# Mutating a minibinder against a Lactococcus protein

The target was a nucleotidyltransferase domain-containing protein from Lactococcus.

Target sequence: MILTIEEITKKVAPIAKKYNLKEVYLFGSYARGEAREDSDIDLLYVKFDNSMSLTTKYMLLDELEDSLGKKVDLVSLQAFVMNKKVPGTDEILENIEQEREEIYAA

Starting minibinder sequence: QDKKEFKRVKKRIKKRLKERKKKLKELIKKAKEDKKLIKMVKILLNKLQTIYDKVVSNGDGDDEKVIDKHKDIDDSVQAKIRVLEFLIKKLQ

Folding the sequences together gives this model.
Amino acid sequence: MILTIEEITKKVAPIAKKYNLKEVYLFGSYARGEAREDSDIDLLYVKFDNSMSLTTKYMLLDELEDSLGKKVDLVSLQAFVMNKKVPGTDEILENIEQEREEIYAA
Amino acid sequence: QDKKEFKRVKKRIKKRLKERKKKLKELIKKAKEDKKLIKMVKILLNKLQTIYDKVVSNGDGDDEKVIDKHKDIDDSVQAKIRVLEFLIKKLQ
């Protein structure tokens, strides 16, 4: 089953609010309209403050996967920014910026 | 109750770390003869192994605090895996 962006937004938004996320973006094949039955859902998240505990991050991931019924690749935008000196990071960030869809903002 | 929930989260973390290790081993194969990319993947594998060992050797009780010492490293590792996947796909 391939979810629509509207369905993903409805399922993700209340979870993002519960975990006090600042922003969540959809990117990858779902954002490009190229998702297949076996496609992971690629989510980019932004936290308000410094960090979410590792335990809390994995509780968030479990809730997202349970709600969406799909495997989720949950990626930190802040971590990409911190790794900006790694070759290729600017190019991947530019690609994500062009395709991403905002699905939650606090 | 809390020990049961923590054991579930710990099992999930171990599963995800194993999946990341498997992904990085596949990336070494796809990196072909690019020595710089292979070195980057091997450095990341060592970091993941360190996190995995600490998660596995962490017993019970207040072990959540020990695991949570690695919170920012997990996000950094995942971002680097995405960059490495991108770079290696450009080889082909």
């Amino acid at each position: 089953m391939i979810l629509t962006i509207e369905e993903i937004t409805k399922k993700v938004a209340p979870i993002a609010k519960k975990y006090n996320l600042k922003e969540v973006y959809l990117f990858g094949s779902y954002a490009r309209g190229e998702a297949r039955e076996d496609s992971d859902i690629d989510l980019l998240y932004v936290k308000f403050d410094n960090s979410m505990s590792l335990t809390t991050k994995y509780m968030l991931l479990d809730e997202l996967e349970d709600s969406l019924g799909k495997k989720v690749d949950l990626v930190s935008l802040q971590a990409f920014v911190m790794n900006k000196k790694v070759p290729g990071t600017d190019e991947i960030l530019e690609n994500i910026e062009q395709e991403r869809e905002e699905i939650y903002a606090a | 109750q809390d020990k049961k929930e923590f054991k579930r989260v710990k099992k999930r973390i171990k599963k995800r770390l194993k999946e990341r290790k498997k992904k990085l081993k596949e990336l070494i194969k796809k990196a072909k003869e690019d020595k710089k990319l292979i070195k980057m993947v091997k450095i990341l594998l060592n970091k993941l192994q360190t996190i995995y060992d600490k998660v596995v050797s962490n017993g019970d009780g207040d072990d959540e605090k020990v695991i949570d010492k690695h919170k920012d490293i997990d996000d950094s590792v995942q971002a680097k895996i995405r960059v490495l996947e991108f770079l290696i796909k450009k080889l082909q």

All structures and changes in binding described here were computed, not measured.

1. For binding to the target, D75H was predicted to be harmful. On the binder's third helix, D75 had formed salt bridges with target K47 and K57, hydrogen-bonded to Y45 and rested against S76. Histidine merely leaned on K57, suggesting that this lysine-lined spot preferred a negative charge. The starting design remained the current lead.

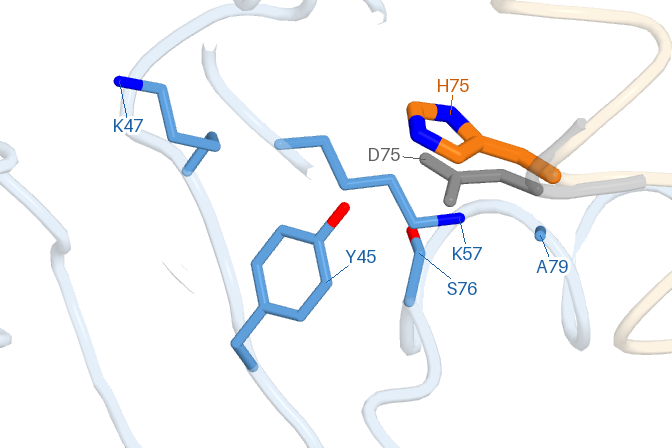
D75H near target Y45, K47, K57 and S76, with the old side chain in gray, the new one in orange and target residues in blue. Dashes in these pictures mark polar contacts in a single prediction; the discussion ignores those that don't recur across predictions.

2. Benchmarked against the current lead, the D72K variant ranked about equally for predicted binding. The third-helix aspartate had only grazed target K47 and S51, and lysine only grazed N50. Such light contact may explain why reversing the charge mattered so little. The mutation was not kept.

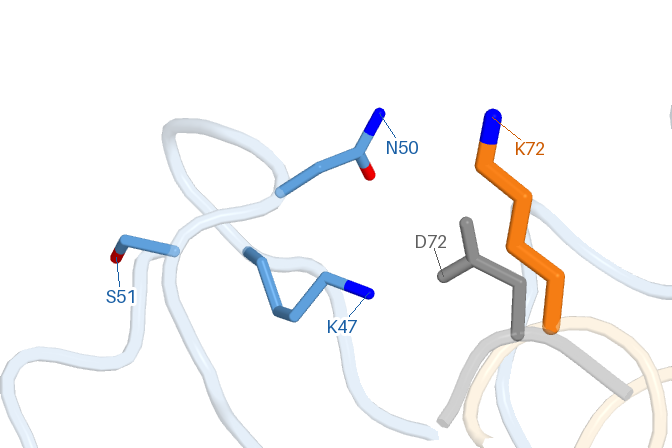
D72K beside target K47, N50 and S51.

3. The M40R variant was predicted to bind more tightly than the current lead. Methionine, on the second helix, had scarcely reached target V86. Arginine lay against P87 in the same target loop and hydrogen-bonded to its backbone. Its length and hydrogen-bond donors probably supplied an extra anchor, although contacts also shifted elsewhere. M40R was carried forward.

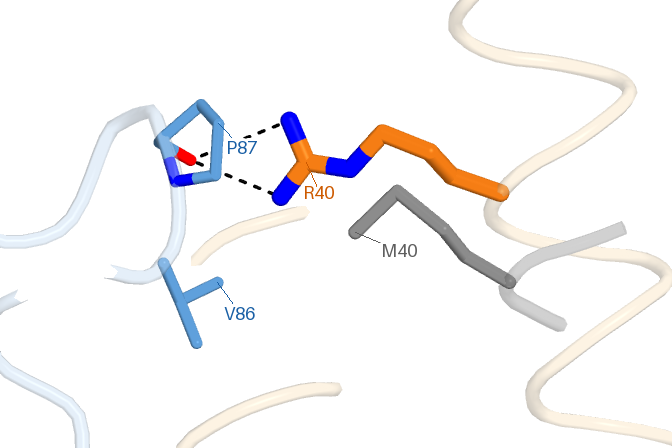
M40R beside target V86 and P87.

4. The computed verdict on R16Y was that it destabilized binding. In the lead, this first-helix arginine sat against target Y58. Tyrosine kept that contact, reached L61 and hydrogen-bonded to D62 and E65. These gains did not explain the decline, though removing a positive charge near two acidic residues may have contributed.

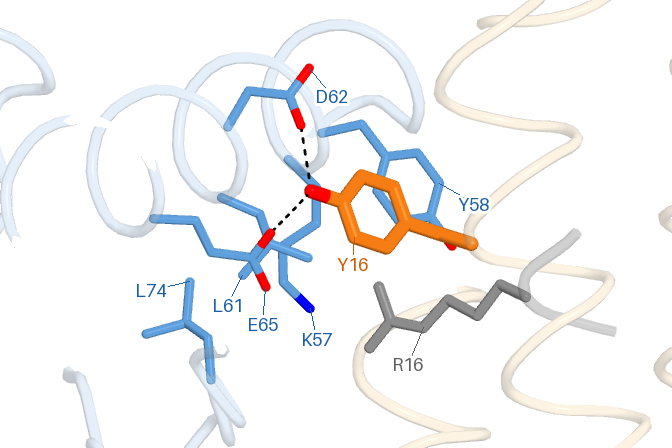
R16Y among target Y58, L61, D62 and E65.

5. F86I was harmful to predicted binding. Near the end of the third helix, phenylalanine had spanned E91, I92 and N95 on a target helix. Isoleucine reached only I92, so a smaller, branched hydrophobic side chain seemed a poor substitute for the broad ring.

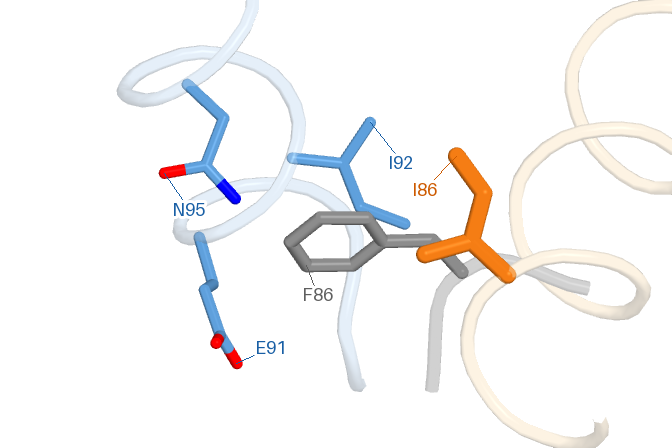
F86I facing target E91, I92 and N95.

6. Compared with the current lead, S76L ranked higher for predicted binding. The third-helix serine had hydrogen-bonded to target N83. Leucine held N83 through its backbone while its side chain settled against target A79 and M82, plausibly burying more nonpolar surface. The current lead became M40R+S76L.

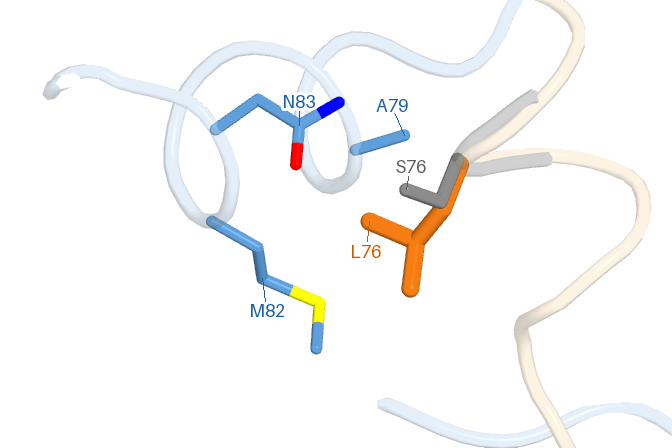
S76L beside target A79, M82 and N83.

7. The E64I variant was predicted to bind less tightly than the current lead. The third-helix glutamate had no lasting partner on the target, and isoleucine just brushed target T55. Binder D68 gained contacts, while binder V9 and D75 lost packing against target Y58 and K57, respectively. No clear cause emerged from this mixture.

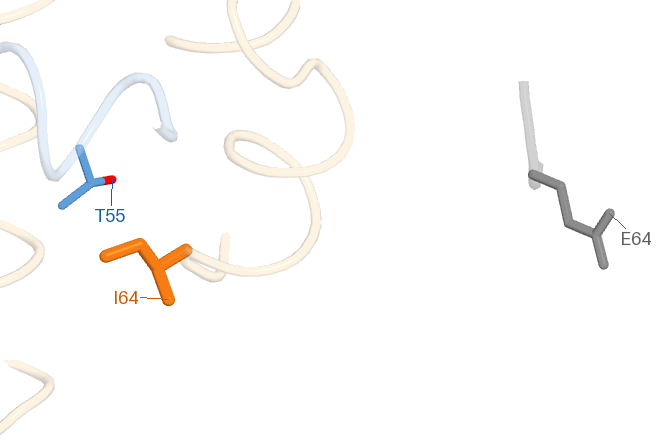
E64I near target T55, with the old binder overlaid on the new pose.

8. V83T came out as destabilizing for modelled binding. The third-helix valine had nestled against target F80 and G88, whereas threonine touched only G88. The two side chains are similar in size, so the likely problem was exchanging a methyl group for a polar hydroxyl beside an aromatic ring.

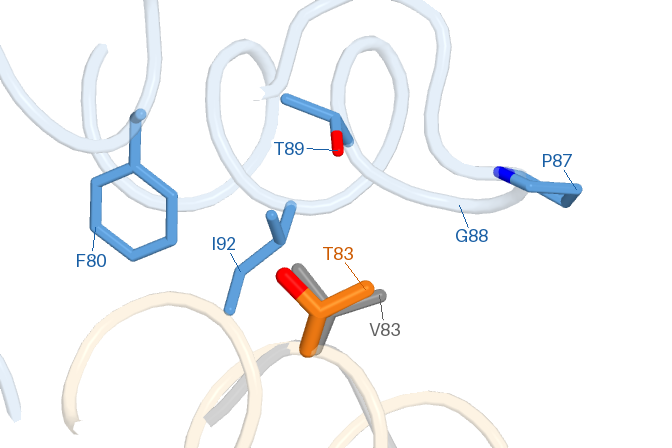
V83T among target F80, G88, T89 and I92.

9. D74E was predicted to hurt binding. On the third helix, D74 lay against target L54 and Y58, formed a salt bridge with K57 and hydrogen-bonded to Y58. Glutamate did all the same things, leaving the result unexplained by its contacts. Its longer, more flexible chain may have been costlier to hold in place.

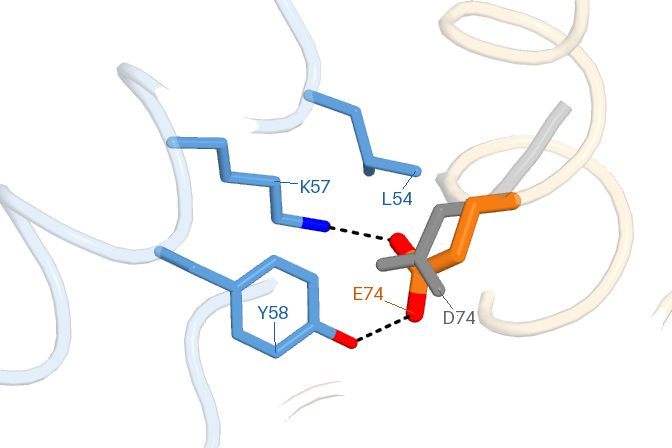
D74E beside target L54, K57 and Y58.

10. Set against the current lead, K80R ranked about the same for predicted binding. The third-helix lysine had rested on target N83, while arginine only skimmed N83 and V86. The retained charge, or new hydrogen bonds from binder K71 and D72 to target N50, may have softened the loss. The lead kept its lysine.

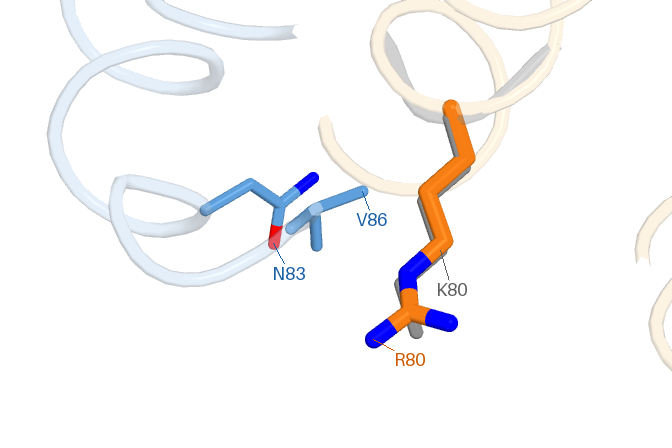
K80R near target N83 and V86.

11. The V83R variant was predicted to bind far less tightly than the current lead. Arginine still touched target F80 but traded G88 for V86 and T89, and binder R40 lost its hold on target P87. A long, charged side chain probably fitted badly in valine's compact site and disturbed the adjoining loop contacts.

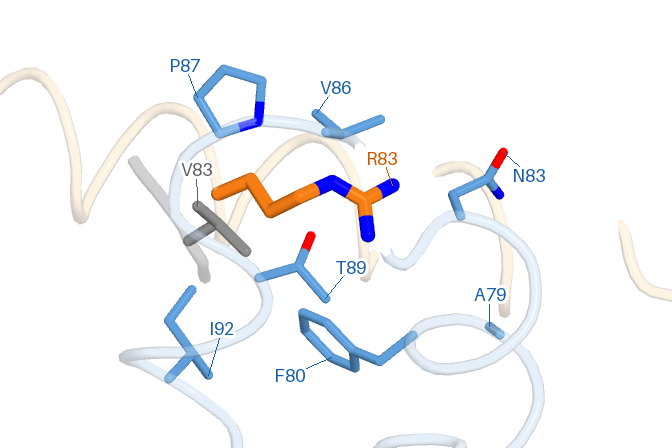
V83R among target F80, V86, P87 and T89.

12. The prediction for F86R was a strong destabilization of binding. Arginine stayed against target E91 and I92 and added a salt bridge to E91, but lost N95. Binder R40 also stopped packing against target P87. The new charge pair apparently could not make up for losing the nonpolar ring.

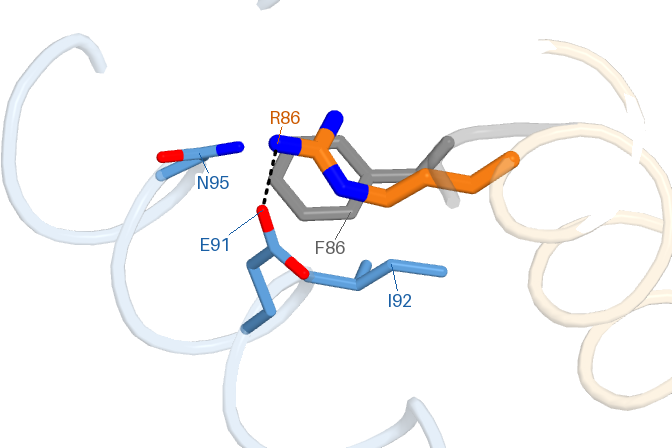
F86R facing target E91, I92 and N95.

13. For predicted binding, K80Y was very harmful. Tyrosine lay against target V86 instead of N83, and binder K71 and D75 lost packing against target S51 and K57, respectively. Since arginine had been tolerated with little N83 contact, the rigid ring or the missing positive charge seemed a likelier cause than the loss of that contact alone.

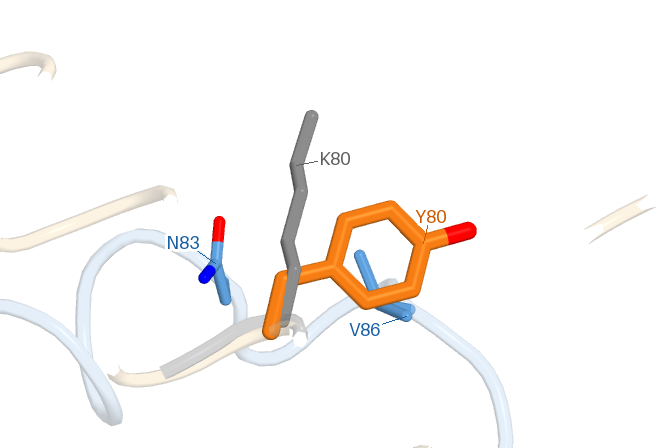
K80Y near target N83 and V86.

14. Benchmarked against the current lead, F86Y ranked far lower for predicted binding. Tyrosine kept target E91 and I92 and hydrogen-bonded to E91, but lost N95, while binder R40 let go of target P87. As with arginine at position 86, satisfying a new polar group may have come at the expense of the surrounding fit.

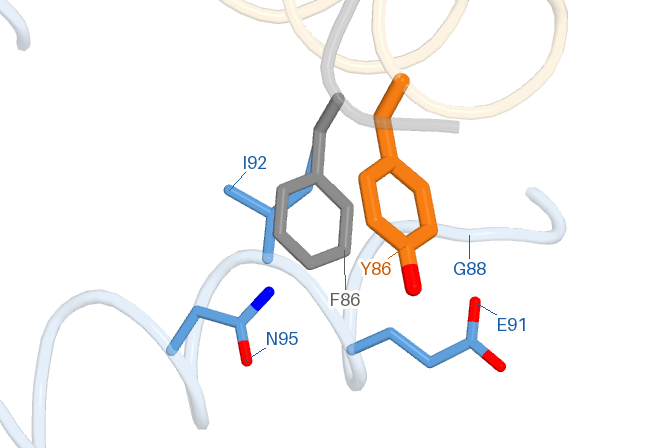
F86Y with target G88, E91, I92 and N95.

15. The D74F variant was expected to bind about as tightly as the current lead. Phenylalanine retained target L54 but gave up the K57 salt bridge and the Y58 contacts. New hydrogen bonds, from binder R16 to the target V72 backbone and from binder E64 to target T55, may have compensated. The lead kept D74.

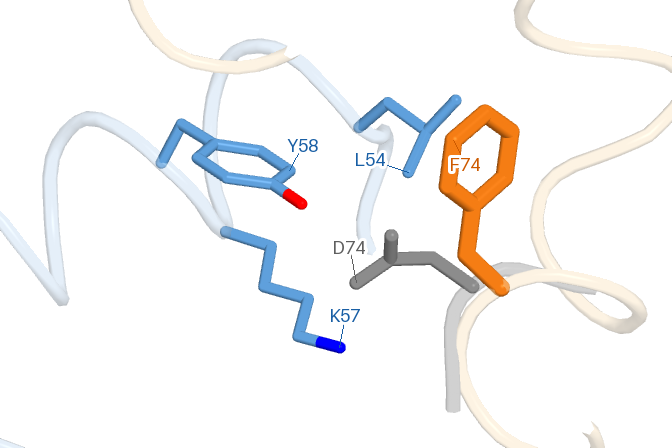
D74F beside target L54, K57 and Y58.

16. L76W was computed to destabilize binding. Tryptophan pressed against target M82 and N83 but lacked leucine's contact with target A79 and its backbone hydrogen bond to N83. Binder K80 also slipped off N83. The large ring was probably too bulky to sit as leucine had.

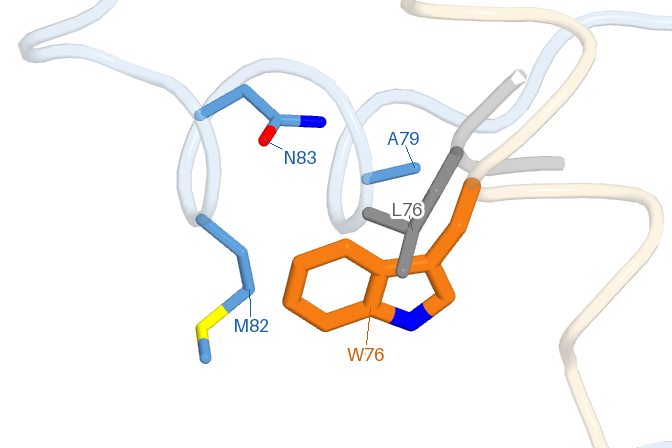
L76W beside target A79, M82 and N83.

17. D74Y was detrimental to modelled binding. Tyrosine spread across target L54, K57, Y58 and L61 but made neither the salt bridge nor the hydrogen bond of aspartate. Phenylalanine had lost those too without a net penalty, so their absence was not a full explanation. An unpaired hydroxyl may have added a cost.

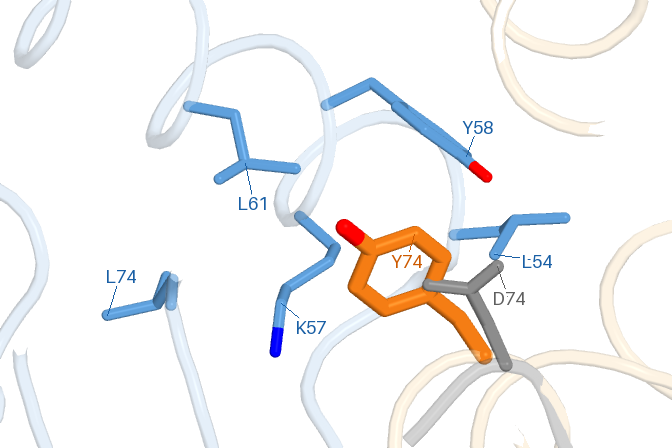
D74Y among target L54, K57, Y58 and L61.

18. Relative to the current lead, R40F ranked far lower for predicted binding. Phenylalanine rested on target V86, giving up both the packing and the backbone hydrogen bond at P87. Binder L76, F86 and L87 also lost interactions with target N83, N95 and G88, respectively, suggesting that arginine had helped seat this whole region.

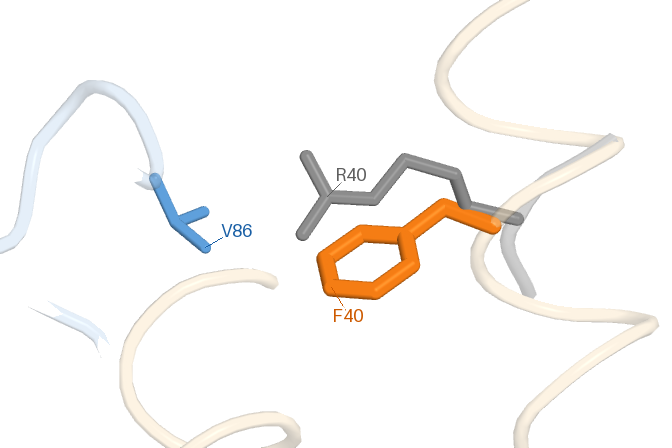
R40F near target V86, with the old binder overlaid on the new pose.

19. F86I, this time made on M40R+S76L, was predicted to be strongly destabilizing for binding. As in round 5, isoleucine kept target I92 and lost E91 and N95. Here binder R12 also lost its salt bridge to target E65, and binder R40 its packing against target P87, which may have deepened the penalty.

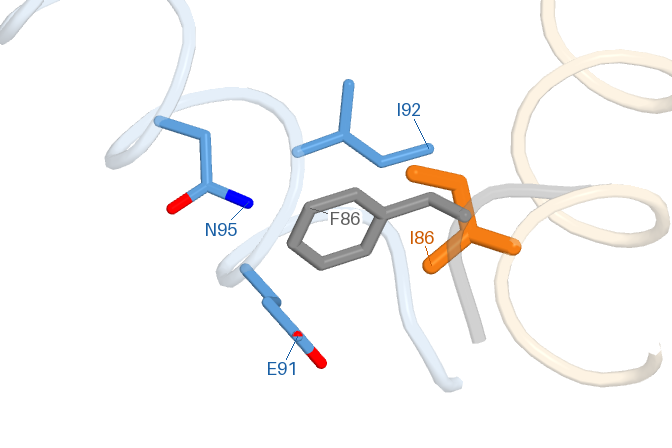
F86I alongside target E91, I92 and N95.

The best design overall was M40R+S76L, which ranked far above the starting design for predicted binding and had a confidently modelled interface.

Final sequence: QDKKEFKRVKKRIKKRLKERKKKLKELIKKAKEDKKLIKRVKILLNKLQTIYDKVVSNGDGDDEKVIDKHKDIDDLVQAKIRVLEFLIKKLQ

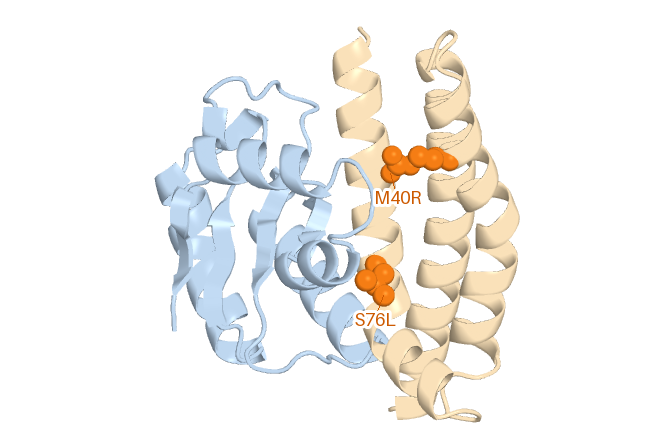
The final complex, with the target in pale blue, the binder in pale orange and the M40R and S76L side chains as orange spheres.

Against this target, the predictions favored a binder whose third helix carried most of the interface, with chemistry matched to each patch. Near target Y45 and K57, they favored aspartate at binder position 75. Aspartate also suited position 74, although phenylalanine did about as well. Further along, they preferred nonpolar side chains of particular sizes: leucine at 76 against target A79 and M82, valine at 83 against target F80 and G88, and phenylalanine at 86 across target E91, I92 and N95. Binder position 80 accepted either lysine or arginine.

On the second helix, the predictions favored arginine at 40, reaching the backbone of target P87. The final model also paired binder R12 with target D62 and E65, and binder R82 with target D42 and D73, though neither arginine was tested by mutation.

The predictions argued against polar or charged replacements at binder positions 83 and 86, isoleucine at 64 or 86, and glutamate or tyrosine at 74. They also disfavored the rings tried at 16, 40, 75, 76 and 80. An added hydrogen bond or salt bridge did not guarantee a gain, and the largest predicted losses mostly came with a loosening of binder R40 from the target loop.